# Designing a minibinder against VapC

The starting design is an 89-residue minibinder that lays its first helix against a largely helical surface of the tRNA(fMet)-specific endonuclease VapC. All structures and binding outcomes here are a prediction model's presumably reasonable estimates, not measurements.

Target sequence: MNKIYMLDTNICSFIMREQPEALLKHLEQSVLRGHRIVVSAITYSEMRFGATGPKASPRHVQLVDAFCERLDAVLPWDRAAVDATTEIKVALRLAGTPIGPNDTAIAGHAIAACAILVTNNVREFERVPGLVLEDWVR

Starting design: MSESESERSRRELRGAKGFLLFFILLRIDDDDDDDDDDELEARLVRIFRRSRIDPDSAEDLIEAFLYDFRPKNPERARRLFRRALARLR

Modelled complex:
Amino acid sequence: MNKIYMLDTNICSFIMREQPEALLKHLEQSVLRGHRIVVSAITYSEMRFGATGPKASPRHVQLVDAFCERLDAVLPWDRAAVDATTEIKVALRLAGTPIGPNDTAIAGHAIAACAILVTNNVREFERVPGLVLEDWVR
Amino acid sequence: MSESESERSRRELRGAKGFLLFFILLRIDDDDDDDDDDELEARLVRIFRRSRIDPDSAEDLIEAFLYDFRPKNPERARRLFRRALARLR
Repeated sequence: MNKIYMLDTNICSFIMREQPEALLKHLEQSVLRGHRIVVSAITYSEMRFGATGPKASPRHVQLVDAFCERLDAVLPWDRAAVDATTEIKVALRLAGTPIGPNDTAIAGHAIAACAILVTNNVREFERVPGLVLEDWVR
Repeated sequence: MSESESERSRRELRGAKGFLLFFILLRIDDDDDDDDDDELEARLVRIFRRSRIDPDSAEDLIEAFLYDFRPKNPERARRLFRRALARLR
């Protein structure tokens, strides 16, 4: 019954910049149900790189570190994630509907981890076969 | 001194519980939300009750969390957490 929720990079940004009420309500329900909150190593990479940018403040670095301390895991980029991502790349190429390379990797990682991807970009990710989505912002 | 209490405290700060506390600390630091103390306290009470946090061990856990987070207004954060813990009796 314990679900695994993988937050995409945009959701992580919402948490750190804004605290939308809908997201807070979903987190409250997750406490009741004992769900796990994770990110892909790809998302972690994007957050760390964003913290090195010219506009990144010391507070931004501190928030990324504090945010990462709250995760149940940063899931490693392993063979299962690679294999699932490769299958998605092939399927999207054949359909003529590619999505961004980091989004493709995050989607493949979610499938490999049997996780539900939390995103506010449902229209893009719904093209990925086998991906289970939830929109905690809308 | 038992290491299991320290390990238990760290586990209680992860996942959805930790994110709810992180969320509330971000709200406390948001200058635009100073008027929401009663709502923030009520949310803290719900989180602590649902998590079955032991009030006797929660003070050390909260101080460790505040030390890591470094809120802009640590006195407001402590006040809200202590008021919420007091309601768990």

The binder's Phe19, Leu20, Phe22, Phe23 and Leu26 cover a hydrophobic patch that includes target Ile15, Leu24, Leu27, Val31, Leu63 and Phe67. Around it, binder Arg27, Arg43 and Arg46 form salt bridges with the target's Glu21 or Glu28, and binder Asp29 pairs with target Arg59. From a loop, binder Phe69 reaches target Leu63. Each round changes the best design so far.

## Round 1: A16P and F23R

If A16P and F23R were the only differences from the start, would predicted binding remain the same?

No, it would decrease. Binder Ala16 touches target Ser30 and Val31, and binder Phe23 lies among target Leu23, Leu24 and Leu27. The variant cannot be placed reliably. Proline may disturb the helix, or arginine may be unwelcome among leucines. Both changes are dropped.

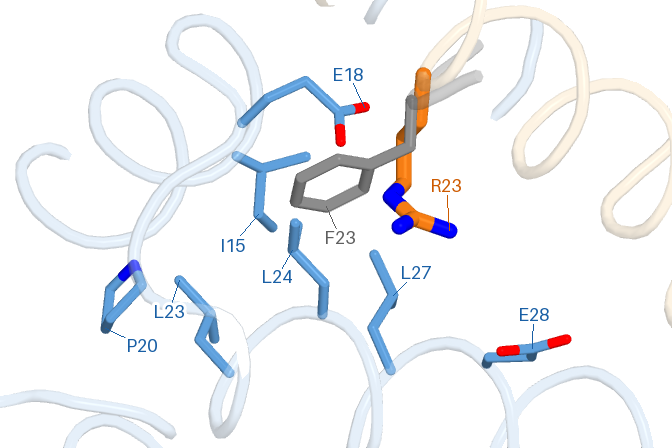
F23R, with the old side chain gray, the new one orange, and target residues including Leu23, Leu24 and Leu27 blue. The close-ups each come from a single predicted structure, whose polar contacts are dashed; the discussion ignores those that don't recur across predictions.

## Round 2: F22W

Is predicted binding preserved, improved, or reduced following F22W?

Reduced. Binder Phe22 fits against target Ile15, Ala66, Phe67 and Arg70, whereas the tryptophan variant finds no convincing placement. Its larger ring may fit this site poorly, and phenylalanine stays.

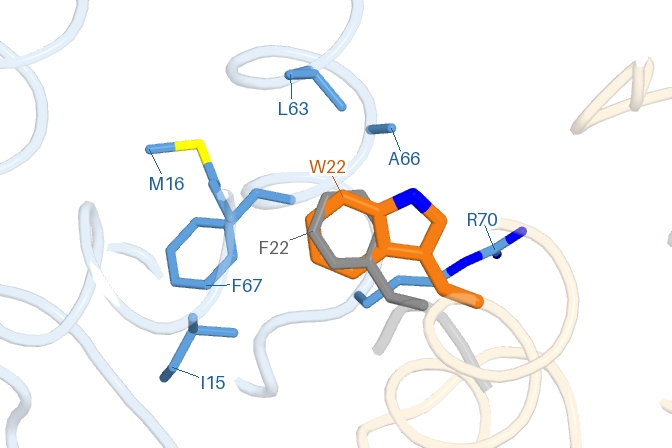
F22W beside target Ile15, Ala66, Phe67 and Arg70.

## Round 3: G18Y and S51Q

Is the G18Y/S51Q variant expected to bind less well than the best design so far?

Yes, less well. Binder Gly18 only grazes target Arg70, as binder Ser51 does target Val31. The variant's position is uncertain, and such faint contacts do not explain the loss. Neither change is kept.

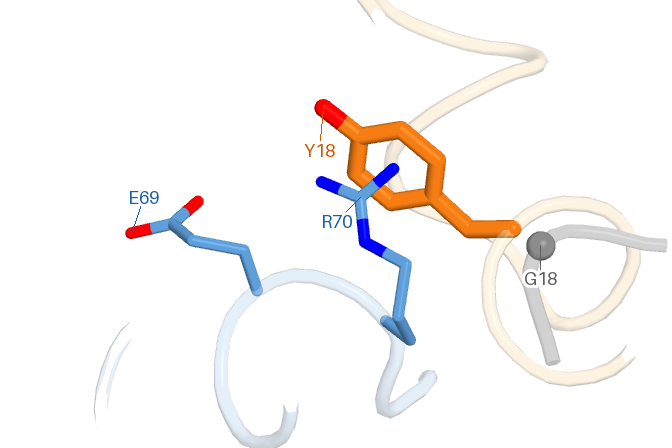
G18Y near target Glu69 and Arg70, with the variant overlaid on the earlier pose.

## Round 4: F19L and F65M

How do F19L and F65M alter the modelled interaction with the target?

It is greatly enhanced, and both are carried forward. Binder Leu19 retains phenylalanine's contacts with target Leu27, Phe67 and Arg70 but gives up Ile37 and Leu71. Binder Met65 rests against target Arg70, like its predecessor. Nearby, the backbone of binder Ala16 gains hydrogen bonds to target Arg70 and Asp72, while binder Gly15 loses its bond to that arginine. The helix may settle more comfortably, though neither change can be credited alone.

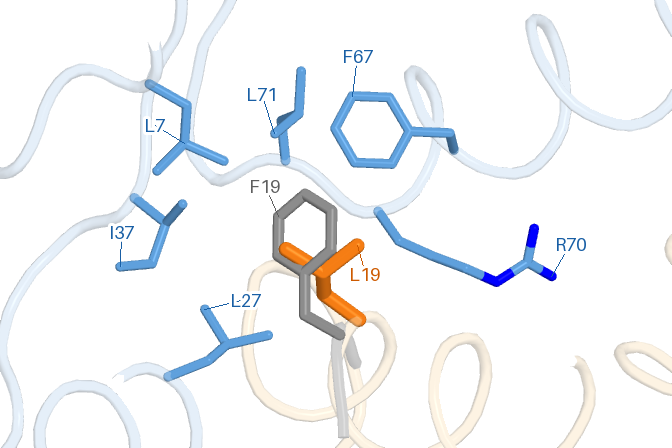
F19L among target Leu27, Ile37, Phe67, Arg70 and Leu71.

## Round 5: L19S and P71Q

With L19S and P71Q as the only differences, would predicted binding stay the same?

No, it would fall sharply, and both are discarded. Binder Ser19 keeps target Arg70 but loses Leu27 and Phe67, while binder Gln71 lacks proline's light touch on target Arg59. A small polar serine plausibly leaves the hydrophobic patch underfilled, although the loop change may contribute.

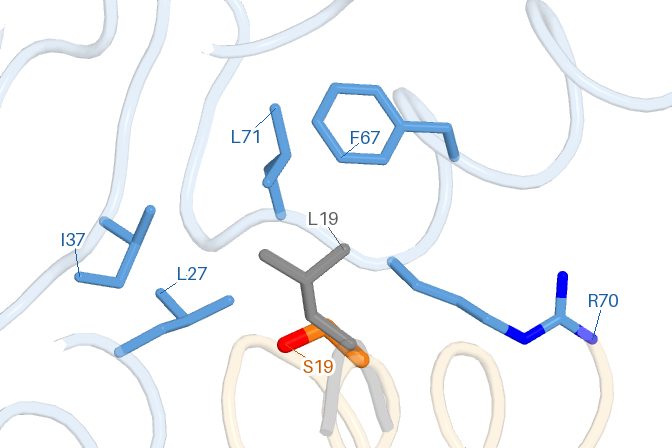
L19S facing target Leu27, Phe67 and Arg70.

## Round 6: F22R

Does F22R preserve, improve, or reduce computed binding?

It reduces it severely. In the best design so far, binder Phe22 meets target Leu63, Ala66 and Phe67. With arginine, no dependable complex emerges, probably because a charged group suits this nonpolar surface badly. Phenylalanine stays.

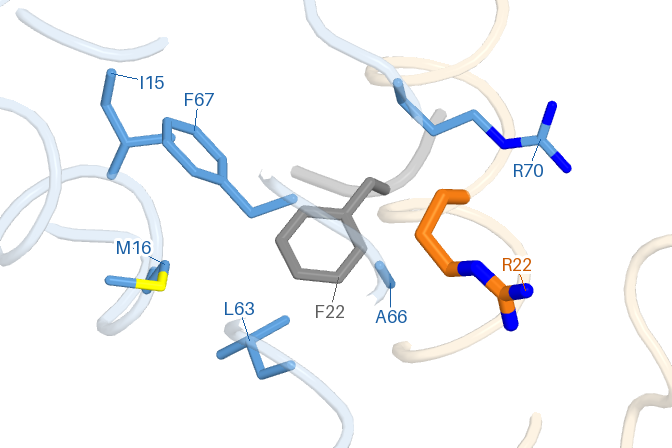
F22R beside target Leu63, Ala66 and Phe67.

## Round 7: R50K

Is the R50K variant predicted to bind less well than the best design so far?

No, about as well. Either binder side chain leans on target Leu32, presumably because both offer a hydrocarbon stem below the positive charge. With no clear gain, arginine remains.

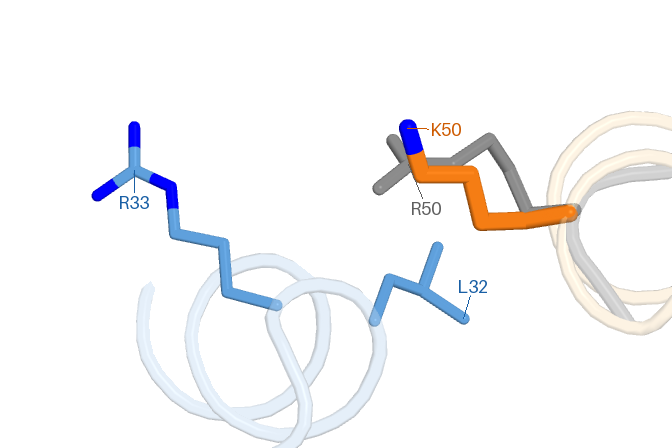
R50K next to target Leu32 and Arg33.

## Round 8: K17L

What does K17L do to the predicted interaction?

It enhances it, and the change is kept. Binder Lys17 lies against target Val31, whereas leucine only brushes Val31 and Leu32. Elsewhere, binder Leu19 gains target Ile37 and Leu71, and binder Phe22 gains target Met16, although binder Ala16 loses its backbone hydrogen bonds. The benefit may therefore be indirect, arising from how the helix sits.

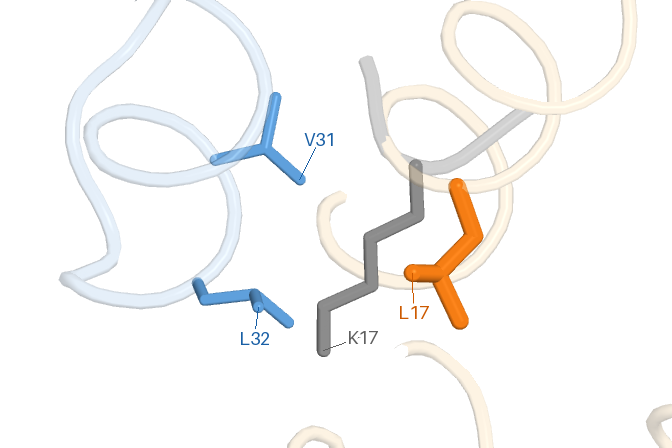
K17L near target Val31 and Leu32.

## Round 9: L20V and L26R

If only L20V and L26R were introduced, would modelled binding be unchanged?

No, it would drop steeply, and neither is retained. Binder Val20 loses leucine's contact with target Leu27. Binder Leu26 covers target Ile15, Met16, Gln19 and Leu63. Arginine there keeps Leu63, bonds to the Met16 backbone and pairs with target Glu18, but approaches the target's like-charged Arg59. The binder shifts, and the new polar contacts apparently cannot repay the disturbed packing.

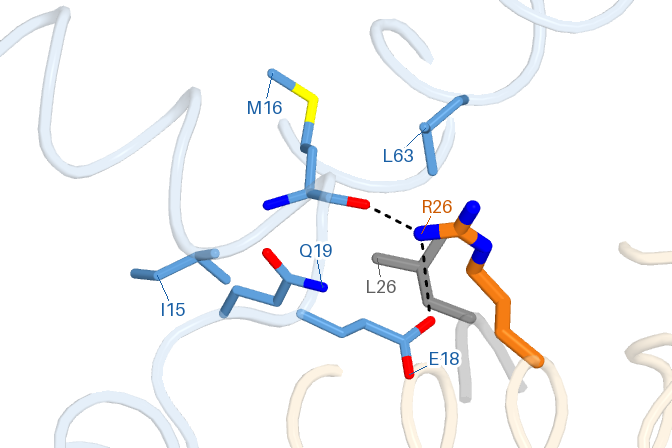
L26R among target Ile15, Met16, Glu18, Gln19 and Leu63.

## Round 10: G18L

After G18L, is predicted binding preserved, improved, or reduced?

Roughly preserved. Binder Gly18 skims target Arg70, and leucine finds no lasting partner, suggesting that this position lies outside the main interface. Glycine stays.

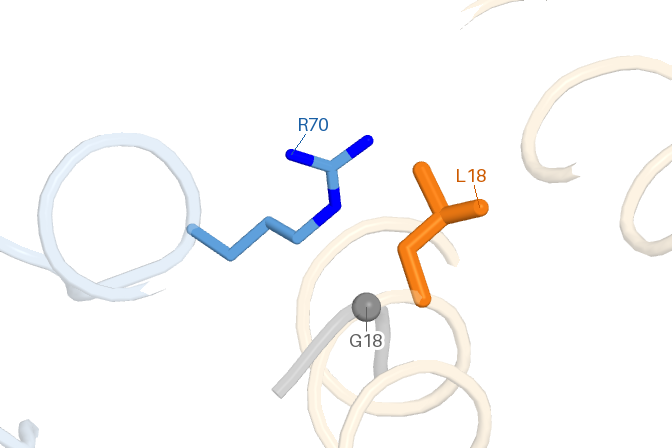
G18L near target Arg70.

## Round 11: A16S and L20V

Should we expect the A16S/L20V variant to bind less well than the best design so far?

No, it is predicted to bind better, and both changes are adopted. Binder Ser16 keeps alanine's contact with target Val31 and adds a hydrogen bond to target Asp72. Binder Val20 here meets target Leu27, Glu28 and Val31, just as leucine does. The hydrogen bond is an appealing explanation, but serine is not tested alone.

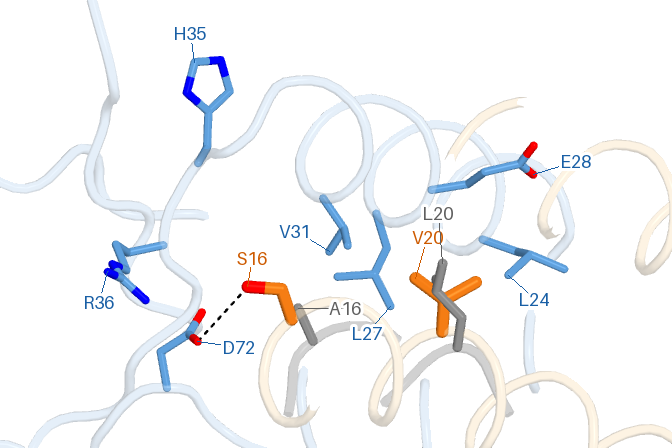
A16S and L20V with target Leu27, Glu28, Val31 and Asp72.

## Round 12: S16L and F23W

How do S16L and F23W affect the computed interaction?

It is greatly diminished, and both are rejected. The variant has no trustworthy placement. Leucine cannot reproduce the side-chain hydrogen bond from binder Ser16 to target Asp72, and tryptophan may crowd the site that binder Phe23 fills beside target Ile15, Leu24 and Leu27. Either could be responsible.

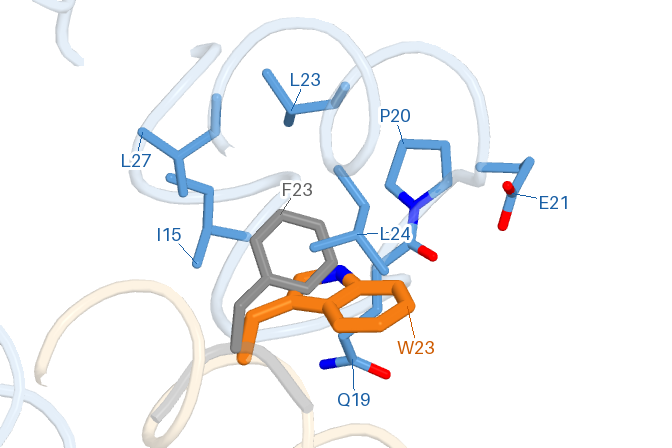
F23W near target Ile15, Leu23, Leu24 and Leu27, with the variant overlaid on the earlier pose.

## Round 13: L19I and L26I

Would predicted binding hold steady if L19I and L26I were the only differences?

No, it would decrease markedly, so both leucines stay. Binder Ile19 loses target Leu27 and Ile37 while gaining Leu71. Binder Ile26 loses target Ile15 and Leu63 while gaining Met16. Isoleucine is as large as leucine but branches nearer the backbone, so shape seems to matter at one or both positions.

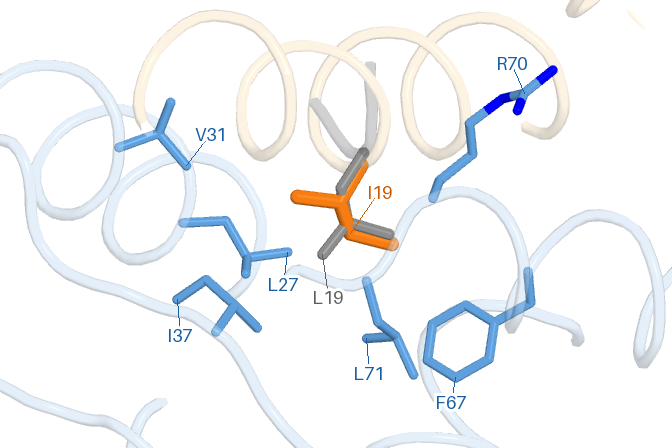
L19I among target Leu27, Ile37, Phe67 and Leu71.

## Round 14: F23L and I24V

Do F23L and I24V preserve, improve, or reduce modelled binding?

They reduce it, and are dropped. Binder Leu23 still reaches target Ile15, Leu24 and Leu27, but not the target's Gln19 and Leu23. Binder Val24 loses isoleucine's contact with target Leu24. The smaller side chains probably cover too little of the patch.

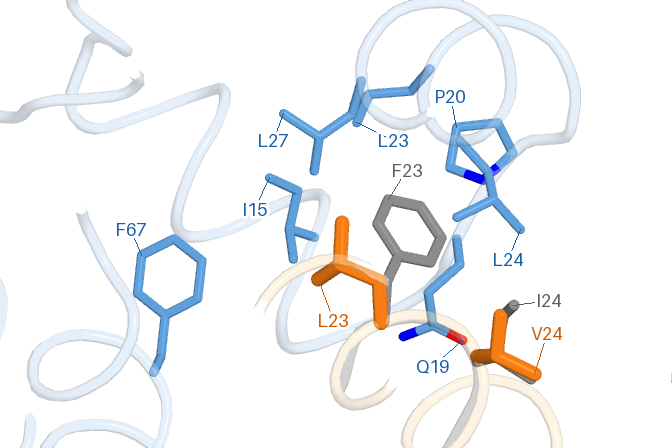
F23L and I24V facing target Ile15, Gln19, Leu23, Leu24 and Leu27.

## Round 15: I47N and F69A

Is the I47N/F69A variant computed to bind less well than the best design so far?

Yes, much less well, and neither change survives. Binder Asn47 keeps isoleucine's contact with target Glu28 and adds a hydrogen bond. Binder Phe69 presses against target Arg59 and Leu63, while alanine scarcely reaches Arg59 and Ala66. Losing the ring is a likely cause, though asparagine could also weaken the second helix.

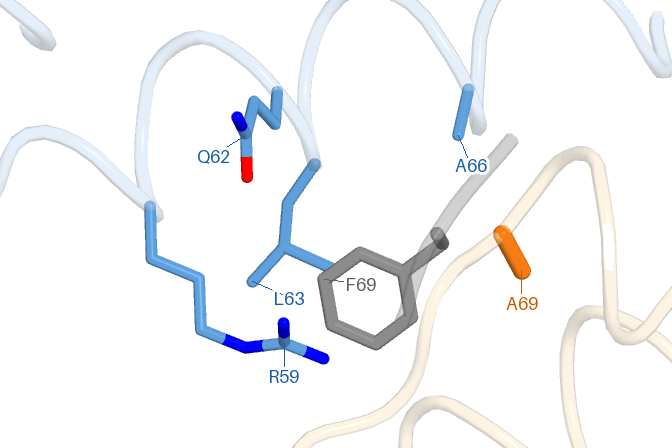
F69A beside target Arg59, Gln62, Leu63 and Ala66.

## Round 16: L13F and R14S

In what way do L13F and R14S alter the predicted interaction?

They enhance it, and both are carried forward. Neither binder position has a persistent target contact before or after, and binder Met65 loses its contact with target Arg70. The contacts do not explain this gain.

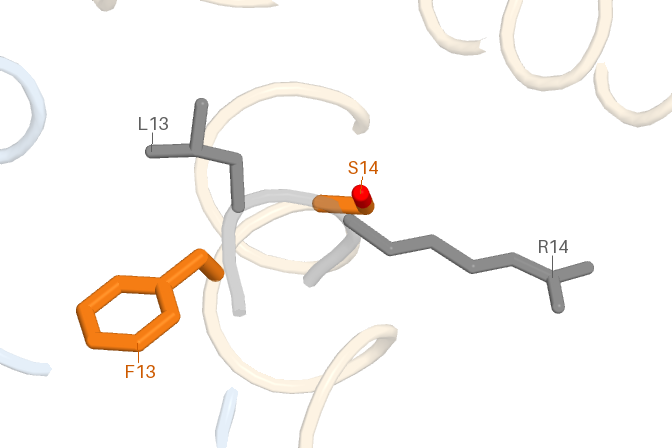
L13F and R14S, with no target residue close enough to draw.

## Round 17: F22W and D38P

If F22W and D38P were the only differences, would computed binding remain the same?

No, it would fall substantially, and both are discarded. Binder Trp22 touches target Leu63, Ala66, Phe67 and Arg70, as phenylalanine does, but the binder moves. Its Leu19 loses target Ile37 and its Val20 loses target Leu27. Binder position 38 has no stable target contact either way. The larger ring may displace the first helix, or proline may distort the second.

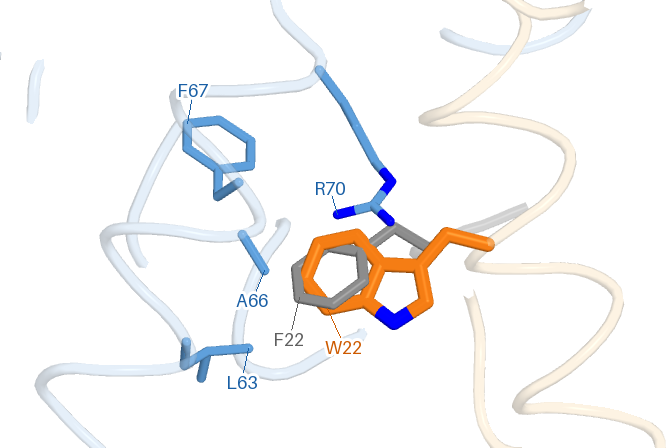
F22W against target Leu63, Ala66, Phe67 and Arg70.

## Round 18: L26R

Is predicted binding preserved, improved, or reduced by L26R alone?

Strongly reduced, so leucine stays. Binder Arg26 exchanges contacts with target Gln19 and Leu63 for a salt bridge to target Glu18. The binder shifts, and its Leu19 and Val20 both lose target Leu27. This change suffices for a loss like that in round 9, apparently because the salt bridge comes at the expense of hydrophobic packing.

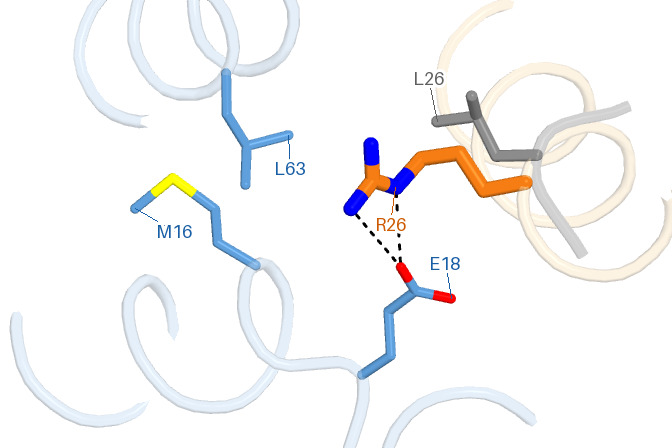
L26R near target Met16, Glu18 and Leu63, with the old binder overlaid on the new pose.

## Round 19: F22W

With F22W alone, is the variant expected to bind less well than the best design so far?

Yes, far less well, and phenylalanine stays. Binder Trp22 keeps target Leu63, Ala66 and Arg70 but loses Phe67. Binder Ala64 and Asp68 also give up contacts with target Arg70. Tryptophan thus hurts without D38P, again suggesting that its ring is too bulky here.

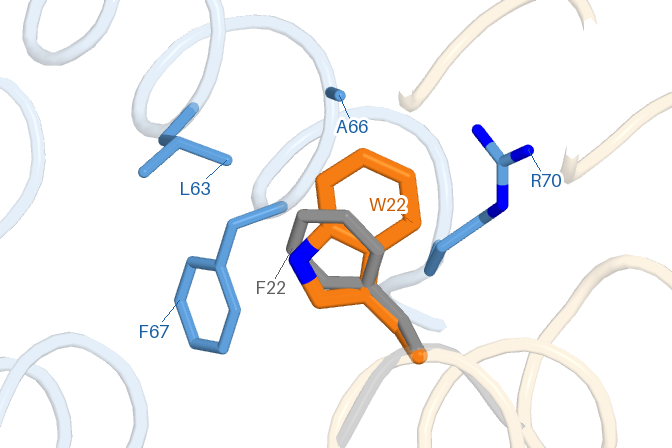
F22W with target Leu63, Ala66, Phe67 and Arg70.

## The final design and what VapC wants

The best design overall comes from round 16 and is predicted to bind far better than the start, with a confidently modelled interface. It carries L13F, R14S, A16S, K17L, F19L, L20V and F65M.

Final design: MSESESERSRREFSGSLGLVLFFILLRIDDDDDDDDDDELEARLVRIFRRSRIDPDSAEDLIEAMLYDFRPKNPERARRLFRRALARLR

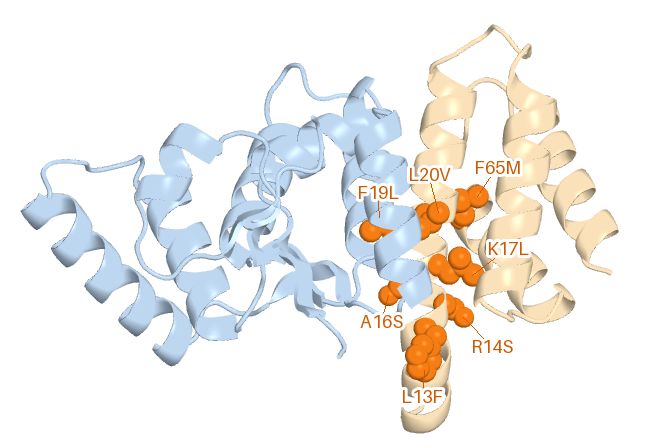
The final complex, with the target pale blue, the binder pale orange, and side chains that differ from the start as orange spheres.

The predictions favor a helix whose hydrophobic face closely matches the target's patch. On the binder, that means leucine at 19 against target Leu27 and Phe67, phenylalanine at 22 against target Leu63 and Phe67, phenylalanine at 23 against target Ile15 and Leu24, and leucine at 26 against target Gln19 and Leu63.

At the edges, the favored binder has a small hydrogen-bonding serine at 16, leucine at 17, a compact valine at 20 and an aromatic ring at 69, though only position 17 is tested alone. Salt bridges to target Glu21, Glu28 and Arg59 are present in both the starting and final designs, but their value is untested.

The predictions argue most directly against tryptophan or arginine at binder position 22 and arginine at 26. Paired changes also caution against serine or isoleucine at 19, isoleucine at 26, proline or leucine at 16, and replacing the rings at 23 or 69. They favor adding polar contacts at the rim while leaving the hydrophobic center intact.